Antibody Fv variants against a Sphingorhabdus cupin domain-containing protein

The target is a cupin domain-containing protein from Sphingorhabdus: MLVRSFQTETAEREEFAPAPDRLVNGNPAGETRNAYESADGRKYFGEWSCSAGAWRVNYSEWEYCRILEGNVRLTNNDGSVVEAGPGGNLVIEPGFEGVWENLTPVRKLYVIDLGEGGSE

The starting antibody Fv, numbered sequentially along each chain, is: VH: QVQLQQSGPRLVRPSQTLSLTCAISGDSVTAKRVIWSWIRQSPSRGLEWLGRTNYRGEWNDDYAVSVKSRITVNPDTSRNQFTLQLNSVTPEDTALYYCARLILNLMQHTYYFDYWGQGTLVTVSS VL: QSALTQPASVSGSPGQSITISCTGTSSDVYRLLNVSWYQQHPDKAPKVLLYEVDSHASGVSSRFSGSKSGNTASLTISGLQAEDQADYHCSSVDSGFRAVFGGGTKLTVL

Predicted structure:
């Protein structure tokens, strides 16, 4: 099928928590419901929720996400800050090094694209 | 608790096919978010990734360009194992061969080989 | 033809700190954000030490630490001990789940 319909609510729940070495603040914990994977394993769509807290992240992936509930703050290692609340959209480019902070419990939809791998 | 046990011949003649098996315990070859890989090691090239297979409703595989024309990685769900087949070997294929599991967790940015087989030294000579 | 370059060897005395570098090309800056490090003793399989630059695998001593600056990742071993004598490998994984390894570094404890 070249057009697919899917629902995040019925996707399998997976526990989420940042690695302890990455924690900056709080004890964030939540879940991921990944509802779509492309055949080549490079594209993903799902829903994520997580309690308040902050942790260091290193993105080698591209991500789009839409914040459904709560407020997030992303702080780049260069000190620049981006915040988003409900209805907000974020694009996180590969190469982002910084801190992801859930200022409140957060729920988001995400699209992750690992990009073109070296096929040759 | 995951354990990878390798088996296969230690001596293979040039032009023949090298065949190695990696038996899995404590996990399933069809497990989600893991990738079953073959890696070899020689003094001249160090660690060299050869190929992988993984299950996402269908089997997906990929191979290093240097061996792509000669290699196959085959899963076997009934025996819970995966095999390496490398055709038309030459003495340059002499190496210590490992199977390994790549763990993958996108939301935690986790991509590393957490379990390795014990290694099989394969010599290609007449 | 590893895309990752490591020194062939390093040495240090017990109690000292040493650093092993892992350098990619300028185009590898963000791919190295998923770098992992492996320790390999003679006649043993590699064992993961660090992943995602500086996160410790289970049971790994805090004497091992990692960092990244630009296209260079680094493994630092502090309080060097005799059992740290081993080969050390860096690796990164691309979007096709292909791994690239550095050439490896032999650490000698004097």
């Amino acid at each position: 099928m070249l057009v697919r319909s899917f629902q995040t609510e019925t996707a399998e729940r997976e526990e989420f928590a940042p690695a302890p070495d990455r924690l900056v603040n709080g004890n964030p914990a939540g879940e991921t419901r990944n509802a779509y994977e492309s055949a080549d394993g490079r594209k993903y769509f799902g829903e994520w929720s997580c309690s308040a807290g902050a942790w260091r992240v290193n993105y080698s992936e591209w991500e789009y996400c839409r914040i459904l509930e709560g407020n997030v703050r992303l702080t780049n290692n260069d000190g620049s800050v981006v915040e988003a609340g409900p209805g907000g959209n974020l694009v996180i480019e590969p190469g982002f090094e910084g801190v992801w902070e859930n200022l409140t419990p957060v729920r988001k939809l995400y699209v992750i694209d690992l990009g073109e791998g070296g096929s040759e | 608790q995951v354990q990878l046990q390798q088996s296969g011949p230690r001596l293979v003649r040039p032009s023949q096919t090298l065949s190695l098996t990696c038996a899995i315990s404590g996990d399933s070859v069809t497990a989600k978010r893991v990738i079953w890989s073959w890696i070899r090691q020689s003094p001249s090239r160090g660690l060299e990734w050869l190929g992988r297979t993984n299950y996402r409703g269908e089997w997906n595989d990929d191979y290093a360009v240097s061996v792509k024309s000669r290699i196959t990685v085959n899963p076997d769900t009934s025996r819970n194992q995966f095999t390496l087949q490398l055709n038309s070997v030459t003495p340059e294929d002499t190496a210590l061969y490992y199977c390994a599991r790549l763990i993958l967790n996108l939301m935690q940015h986790t991509y590393y080989f957490d379990y390795w087989g014990q290694g099989t030294l394969v010599t290609v000579s007449s | 033809q590893s895309a990752l370059t490591q020194p062939a060897s390093v040495s240090g005395s017990p109690g000292q700190s040493i650093t092993i570098s892992c350098t990619g090309t300028s185009s590898d800056v963000y791919r190295l954000l998923n770098v992992s490090w492996y320790q390999q003793h003679p006649d043993k399989a590699p064992k993961v030490l660090l992943y995602e630059v500086d996160s410790h695998a289970s049971g790994v001593s805090s004497r091992f630490s990692g960092s990244k600056s630009g296209n260079t990742a680094s493994l630092t071993i502090s309080g060097l001990q005799a059992e740290d004598q081993a080969d050390y490998h860096c690796s990164s994984v691309d979007s096709g789940f292909r791994a690239v390894f550095g050439g490896g570094t032999k650490l000698t404890v004097l």

All structures and binding outcomes here are predictions drawn from modeled interfaces, not measurements.

1. With the starting Fv as the working design, what does lysine in place of heavy-chain Arg56 do? Predicted affinity is essentially unchanged, and the edit is not kept. Lysine preserves the salt bridge from CDR-H2 to target Glu37 and trades packing against Gly41 for a hydrogen bond to the Ala39 backbone. Either positive side chain seems to suit this glutamate.

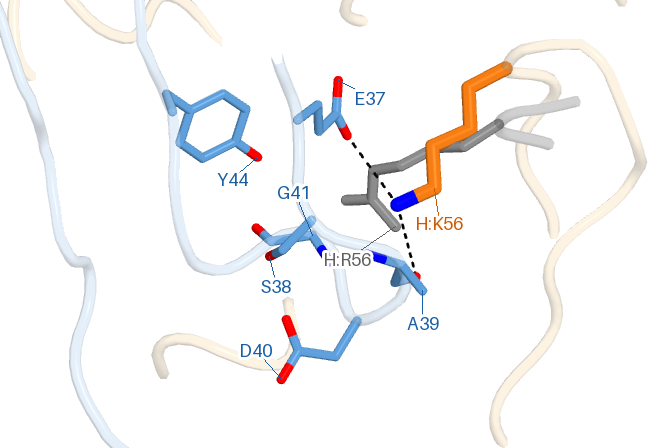
Lysine (orange) in place of heavy-chain Arg56 (gray), with target residues including Glu37, Ala39 and Gly41 in blue. The close-ups each come from a single predicted structure, whose polar contacts are dashed; only those that persist from model to model count as bonds in the text.

2. What follows from asparagine in place of heavy-chain Arg33, isoleucine in place of heavy-chain Gln108 and lysine in place of light-chain Ser55? Predicted affinity decreases sharply, so the working design stands. The original residues supply, respectively, a salt bridge to target Glu14, contacts with Phe16 and the Ala17 backbone, and a hydrogen bond to Arg22. The variant cannot be placed reliably on the target, leaving its contacts and each edit's share unknown.

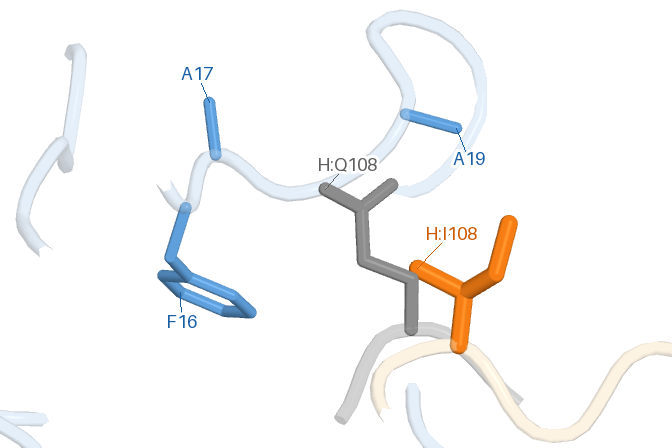
Isoleucine in place of heavy-chain Gln108, with target Phe16, Ala17 and Ala19.

3. How does the design fare with arginine in place of heavy-chain Tyr111, tryptophan in place of light-chain Tyr30 and proline in place of light-chain Arg98? The predicted effect is positive, and all three enter the working design. Arginine hydrogen-bonds to target Ser60, whereas tyrosine engaged Glu61. Tryptophan still lies against target Pro94 and Gly95 and adds Ser60, while proline gives up the contacts with Gly118. Light-chain Arg31 also gains a hydrogen bond to the target's Glu116 backbone. No single edit can be credited.

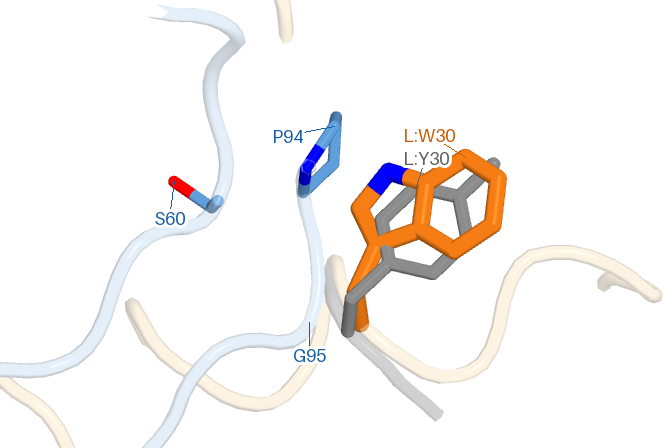
Tryptophan in place of light-chain Tyr30, with target Ser60, Pro94 and Gly95.

4. What is the effect of valine in place of Lys32, threonine in place of Arg33 and lysine in place of Arg52, all heavy-chain edits? Together they are predicted to weaken binding and are dropped. In CDR-H1, salt bridges to target Glu12, Glu14 and Glu37 give way to simple packing against the first two, while position 52 loses only a faint contact with target Asp40. Lost charge pairing on this acidic surface is a plausible cause.

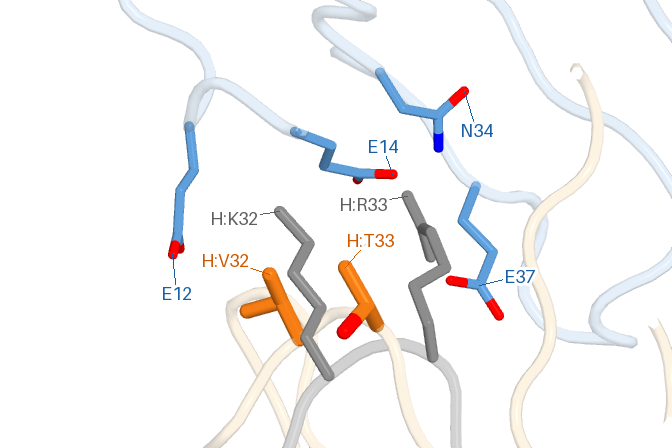
Valine and threonine in place of heavy-chain Lys32 and Arg33, with target Glu12, Glu14 and Glu37.

5. Does valine in place of heavy-chain Asn60 make a difference? The edit is predicted to be harmless, but brings no gain and is not adopted. Both side chains only graze target Ala39, which may explain why polarity matters little at this CDR-H2 position.

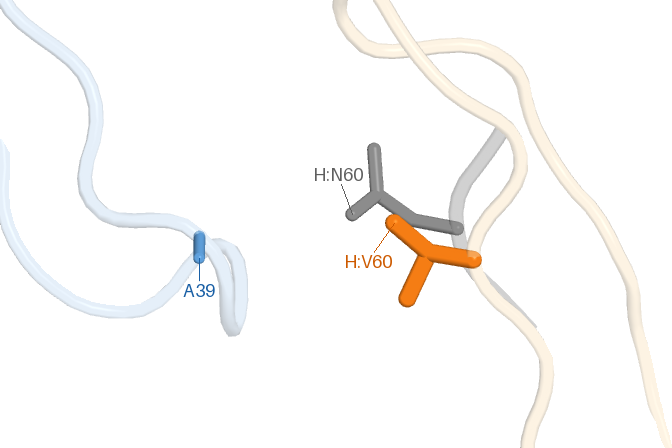
Valine in place of heavy-chain Asn60, with target Ala39.

6. What about methionine in place of heavy-chain Gln108, valine in place of heavy-chain His109 and histidine in place of light-chain Asn34? This variant is expected to be a weaker binder and is set aside. Methionine keeps target Phe16 and reaches Trp55, but loses the hydrogen bond to the Ala17 backbone. Valine touches target Glu61 without bonding to it and leaves Tyr59. The new histidine retains a hydrogen bond to target Ser60, so the polar contacts lost from CDR-H3 seem the likelier cost.

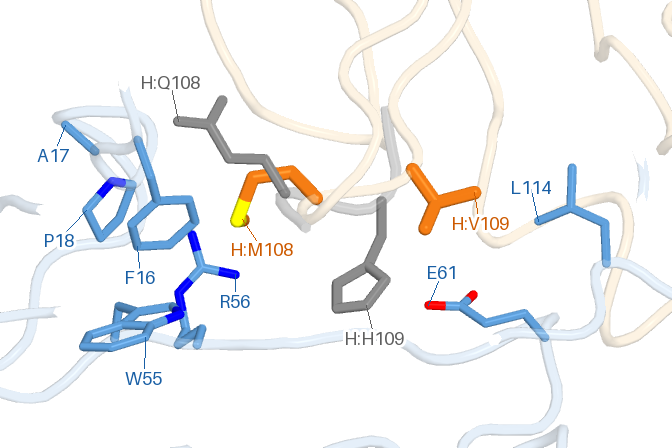
Methionine and valine in place of heavy-chain Gln108 and His109, with target Phe16, Ala17, Trp55 and Glu61.

7. What happens with asparagine in place of heavy-chain Leu106, isoleucine in place of light-chain Leu33 and glycine in place of light-chain Asp94? The predicted effect is strongly negative, and none is kept. Asparagine still meets target Tyr44, isoleucine exchanges target Glu97 for Tyr59, and glycine loses a hydrogen bond to the target's Gly118 backbone. A polar amide may suit the Tyr44 ring less than leucine does, but these modest shifts do not fully explain so large a drop.

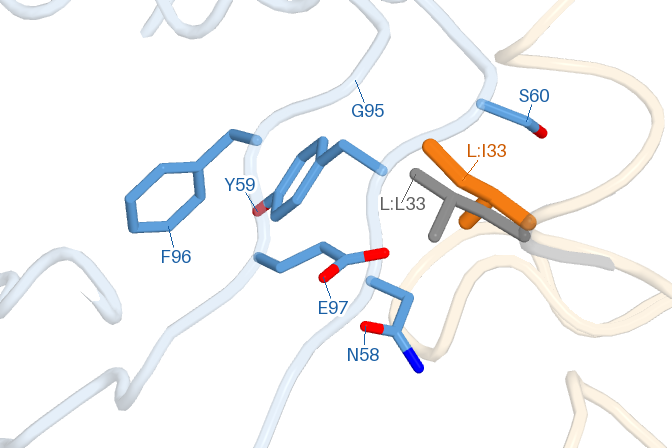
Isoleucine in place of light-chain Leu33, with target Asn58, Tyr59, Gly95 and Glu97.

8. What comes of leucine in place of heavy-chain Lys32, phenylalanine in place of heavy-chain Arg52 and arginine in place of light-chain Tyr51? Predicted affinity holds about level, and the working design stays. Leucine rests against target Glu14, giving up the salt bridges to Glu12 and Glu14. The other two positions have little target contact before or after. The charge of heavy-chain Lys32 thus looks dispensable, which points tentatively to Arg33 as the greater loss in trial 4.

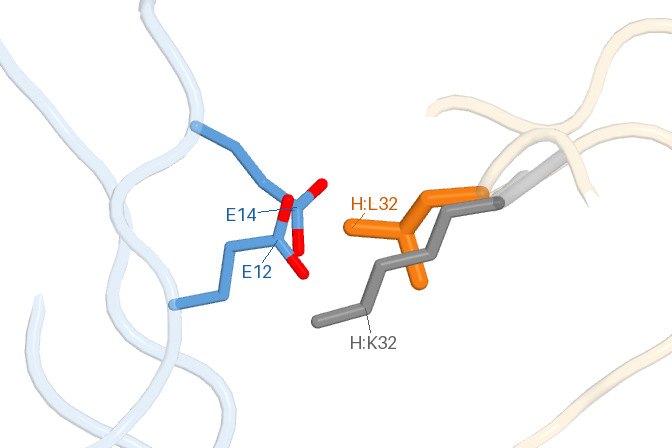
Leucine in place of heavy-chain Lys32, with target Glu12 and Glu14.

9. How does valine in place of light-chain Ser55 compare? It is predicted to strengthen binding and joins the working design. Serine's hydrogen bond to target Arg22 is replaced by packing against both Asp21 and Arg22, and heavy-chain Leu106 gains contact with target Ile112. Charged side chains have nonpolar stems, and covering them from CDR-L2 is apparently worth more than the hydrogen bond.

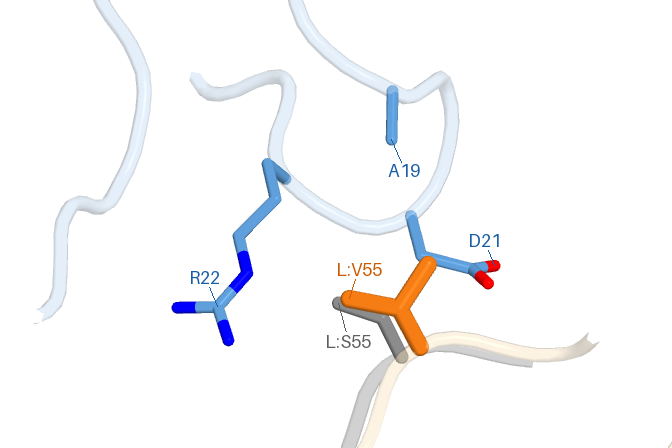
Valine in place of light-chain Ser55, with target Ala19, Asp21 and Arg22.

10. What does tyrosine in place of light-chain Trp30 change? The predicted effect is neutral, so tryptophan remains. Either ring lies against target Ser60 and Pro94, suggesting that the larger one adds little at this CDR-L1 position.

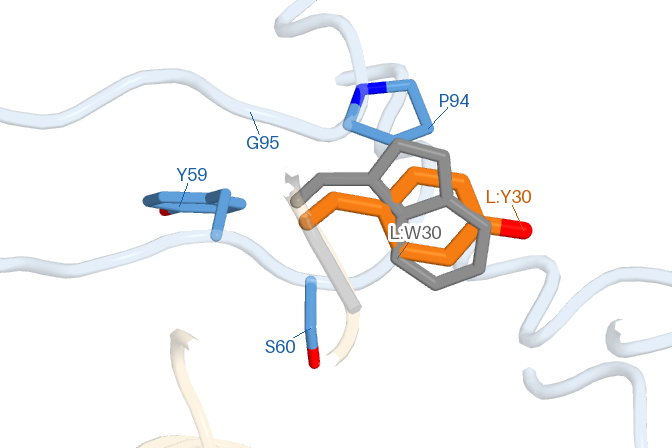
Tyrosine in place of light-chain Trp30, with target Ser60, Pro94 and Gly95.

11. What results from phenylalanine in place of heavy-chain Met107, asparagine in place of heavy-chain His109 and aspartate in place of light-chain Ser95? The combination is predicted to be harmful and is discarded. Phenylalanine keeps methionine's contacts with target Phe16, Thr32, Trp48 and Tyr110, adding Ile112. Asparagine leaves target Tyr59 and Glu61 to bond with Ser60, and aspartate loses the hydrogen bonds to the target backbone from Gly115 to Gly117. Losing histidine may matter, as in trial 6, though no edit is isolated.

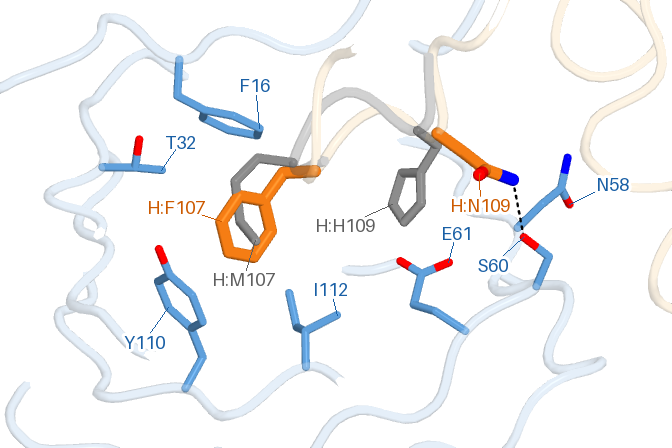
Phenylalanine and asparagine in place of heavy-chain Met107 and His109, with target Phe16, Ser60, Glu61 and Tyr110.

12. How does the design respond to lysine in place of heavy-chain Arg56, lysine in place of heavy-chain Arg111 and tyrosine in place of light-chain Leu33? Predicted affinity decreases, leaving the working design as it is. Lysine at 56 keeps the salt bridge to target Glu37, but lysine at 111 loses the hydrogen bond to Ser60. Tyrosine leaves target Glu97 while forming hydrogen bonds with Asn58 and Gly95. Since the first edit is neutral in trial 1, the other two probably bear the cost.

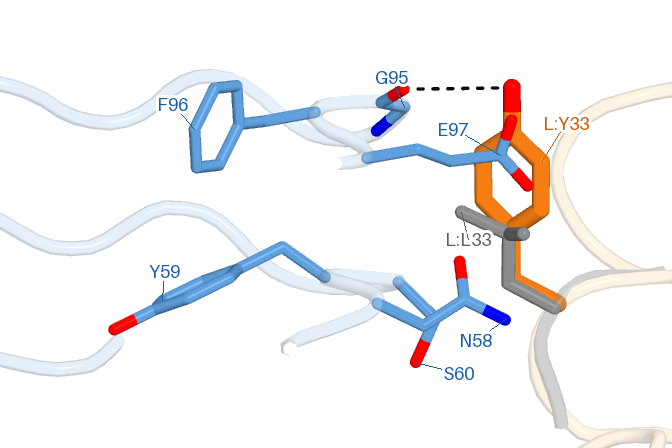
Tyrosine in place of light-chain Leu33, with target Asn58, Ser60, Gly95 and Glu97.

13. What about leucine in place of heavy-chain Arg56, aspartate in place of light-chain Glu52 and leucine in place of light-chain Ser95? The predicted effect is negative, and the edits are dropped. Leucine at 56 cannot form the salt bridge to target Glu37. Aspartate keeps its backbone hydrogen bond to target Arg22 but loses the salt bridge, perhaps for lack of reach. Leucine at 95 lies against target Leu114 and Gly115 without serine's hydrogen bonds. Any of the three could contribute.

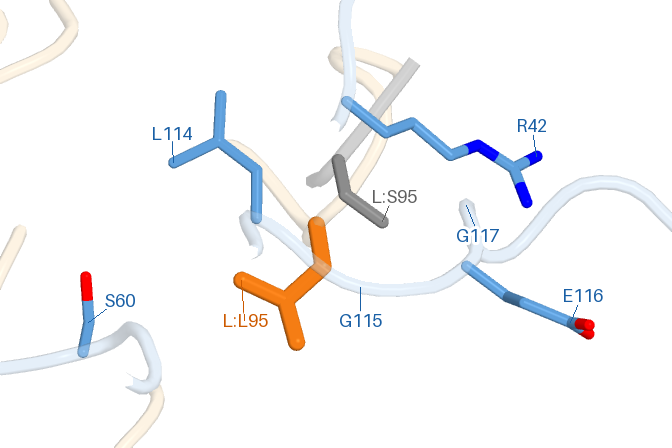
Leucine in place of light-chain Ser95, with target Arg42, Leu114 and Gly115.

14. What is the outcome with methionine in place of heavy-chain His109, arginine in place of light-chain Val53 and tyrosine in place of light-chain Ser95? A weaker binder is expected, so the working design stands. Methionine loses the hydrogen bond to target Glu61. Arginine gains a salt bridge to target Glu97 but sits near the like charge of Arg22. Tyrosine abandons serine's bonds to the target backbone and reaches Glu37, Gly41 and Tyr44. The new contacts apparently fail to offset the disruption.

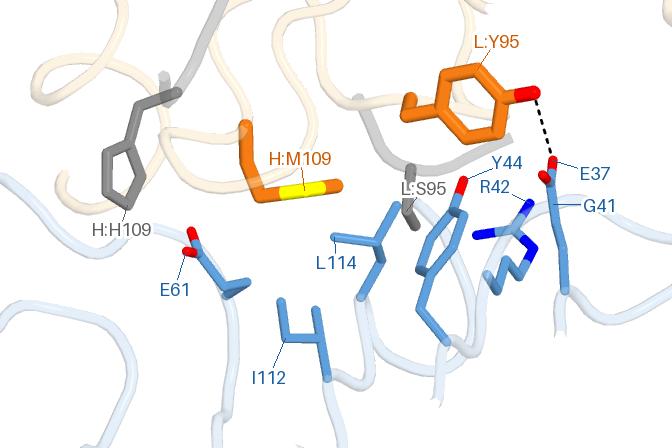
Tyrosine in place of light-chain Ser95 and methionine in place of heavy-chain His109, with target Glu37, Tyr44, Glu61 and Leu114.

15. Does lysine in place of light-chain Trp30 matter? It is predicted to be harmless, with no gain, and is not carried forward. Lysine lies along target Pro94 and Gly95, whereas tryptophan covers Ser60 and Pro94. Its hydrocarbon stem seems able to stand in for a ring.

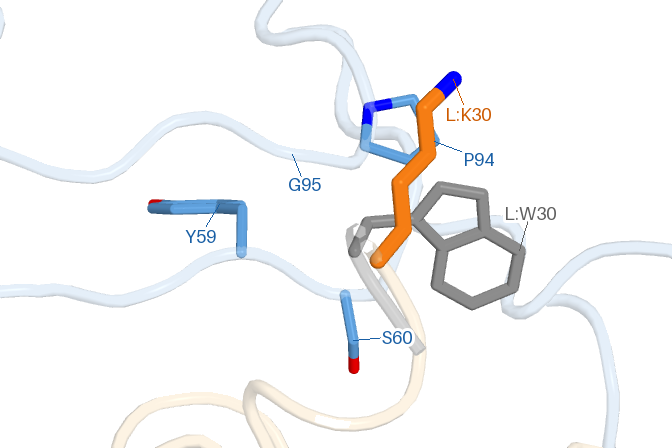
Lysine in place of light-chain Trp30, with target Ser60, Pro94 and Gly95.

16. What does aspartate in place of light-chain Val55 do? It is predicted to weaken binding, so valine stays. Aspartate forms a salt bridge with target Arg22 but comes close to the negative Asp21, and light-chain Glu52 loses its own bridge to that arginine. Repulsion and competition for one partner probably outweigh the new pairing.

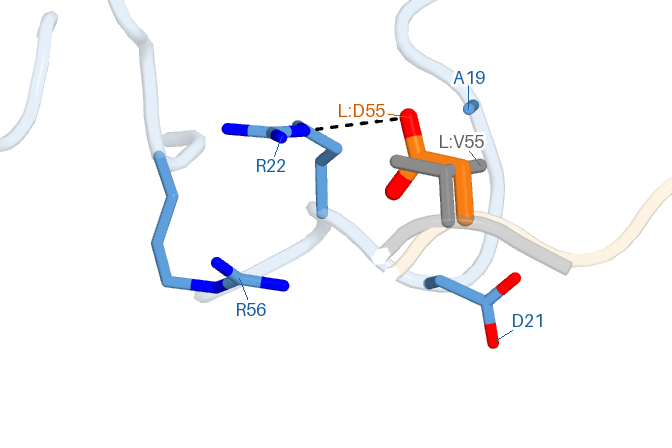
Aspartate in place of light-chain Val55, with target Asp21, Arg22 and Arg56.

17. What follows from leucine in place of heavy-chain Asn54, tyrosine in place of light-chain Trp30 and glycine in place of light-chain Ser95? Predicted affinity increases, and the working design takes all three. Leucine meets target Asp40 where asparagine had no stable contact, and heavy-chain Asn60 settles against target Ala39 and Asp40. Tyrosine covers target Pro94 and Gly95, leaving Ser60. Glycine gives up serine's hydrogen bonds to the target backbone, so they appear dispensable. Any penalty from the earlier edits at 95 may instead reflect bulk, though none is tested alone.

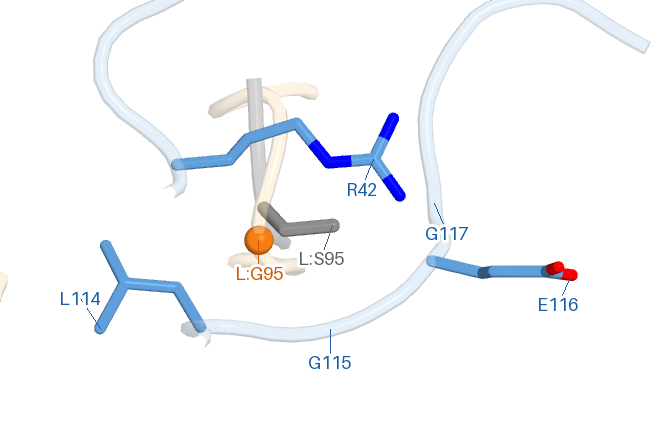
Glycine in place of light-chain Ser95, with target Arg42, Leu114, Gly115 and Glu116.

The best design overall comes from trial 17 and is expected to be a much stronger binder than the start, with a confidently modeled interface. It carries heavy-chain Leu54 and Arg111 and light-chain Val55, Gly95 and Pro98, with light-chain Tyr30 restored.

Its sequence is: VH: QVQLQQSGPRLVRPSQTLSLTCAISGDSVTAKRVIWSWIRQSPSRGLEWLGRTLYRGEWNDDYAVSVKSRITVNPDTSRNQFTLQLNSVTPEDTALYYCARLILNLMQHTRYFDYWGQGTLVTVSS VL: QSALTQPASVSGSPGQSITISCTGTSSDVYRLLNVSWYQQHPDKAPKVLLYEVDVHASGVSSRFSGSKSGNTASLTISGLQAEDQADYHCSSVDGGFPAVFGGGTKLTVL

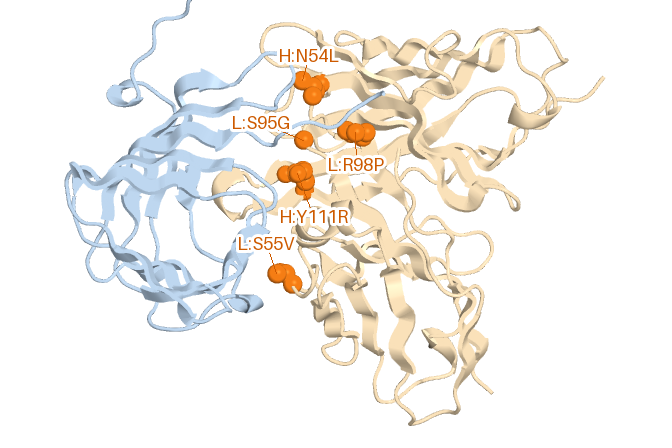
The whole final complex, with the target pale blue, the binder pale orange and side chains that differ from the start as orange spheres.

The predictions favor a CDR-H3 that combines nonpolar packing with hydrogen bonds. Heavy-chain Leu104, Leu106 and Met107 cover target Phe16, Tyr44, Trp48, Tyr110, Ile112 and Leu114, while heavy-chain Gln108 and His109 bond to the target's Ala17 backbone and Glu61. They also favor positive side chains at heavy-chain 33 and 56, facing target Glu14 and Glu37, and the acidic light-chain Glu52 and Asp54 beside target Arg22. Light-chain 55 gives the clearest single-edit evidence, preferring small, nonpolar valine. Leucine appears to suit light-chain 33 and a small residue light-chain 95, whereas light-chain 30 and heavy-chain 32 tolerate varied chemistry.

The predictions argue against placing a negative charge beside target Asp21. Less firmly, because the evidence comes from combined edits, they also disfavor removing the positive charge at heavy-chain 33 or 56, making heavy-chain Leu106 polar, replacing heavy-chain Gln108 or His109, shortening light-chain Glu52 and enlarging light-chain 95.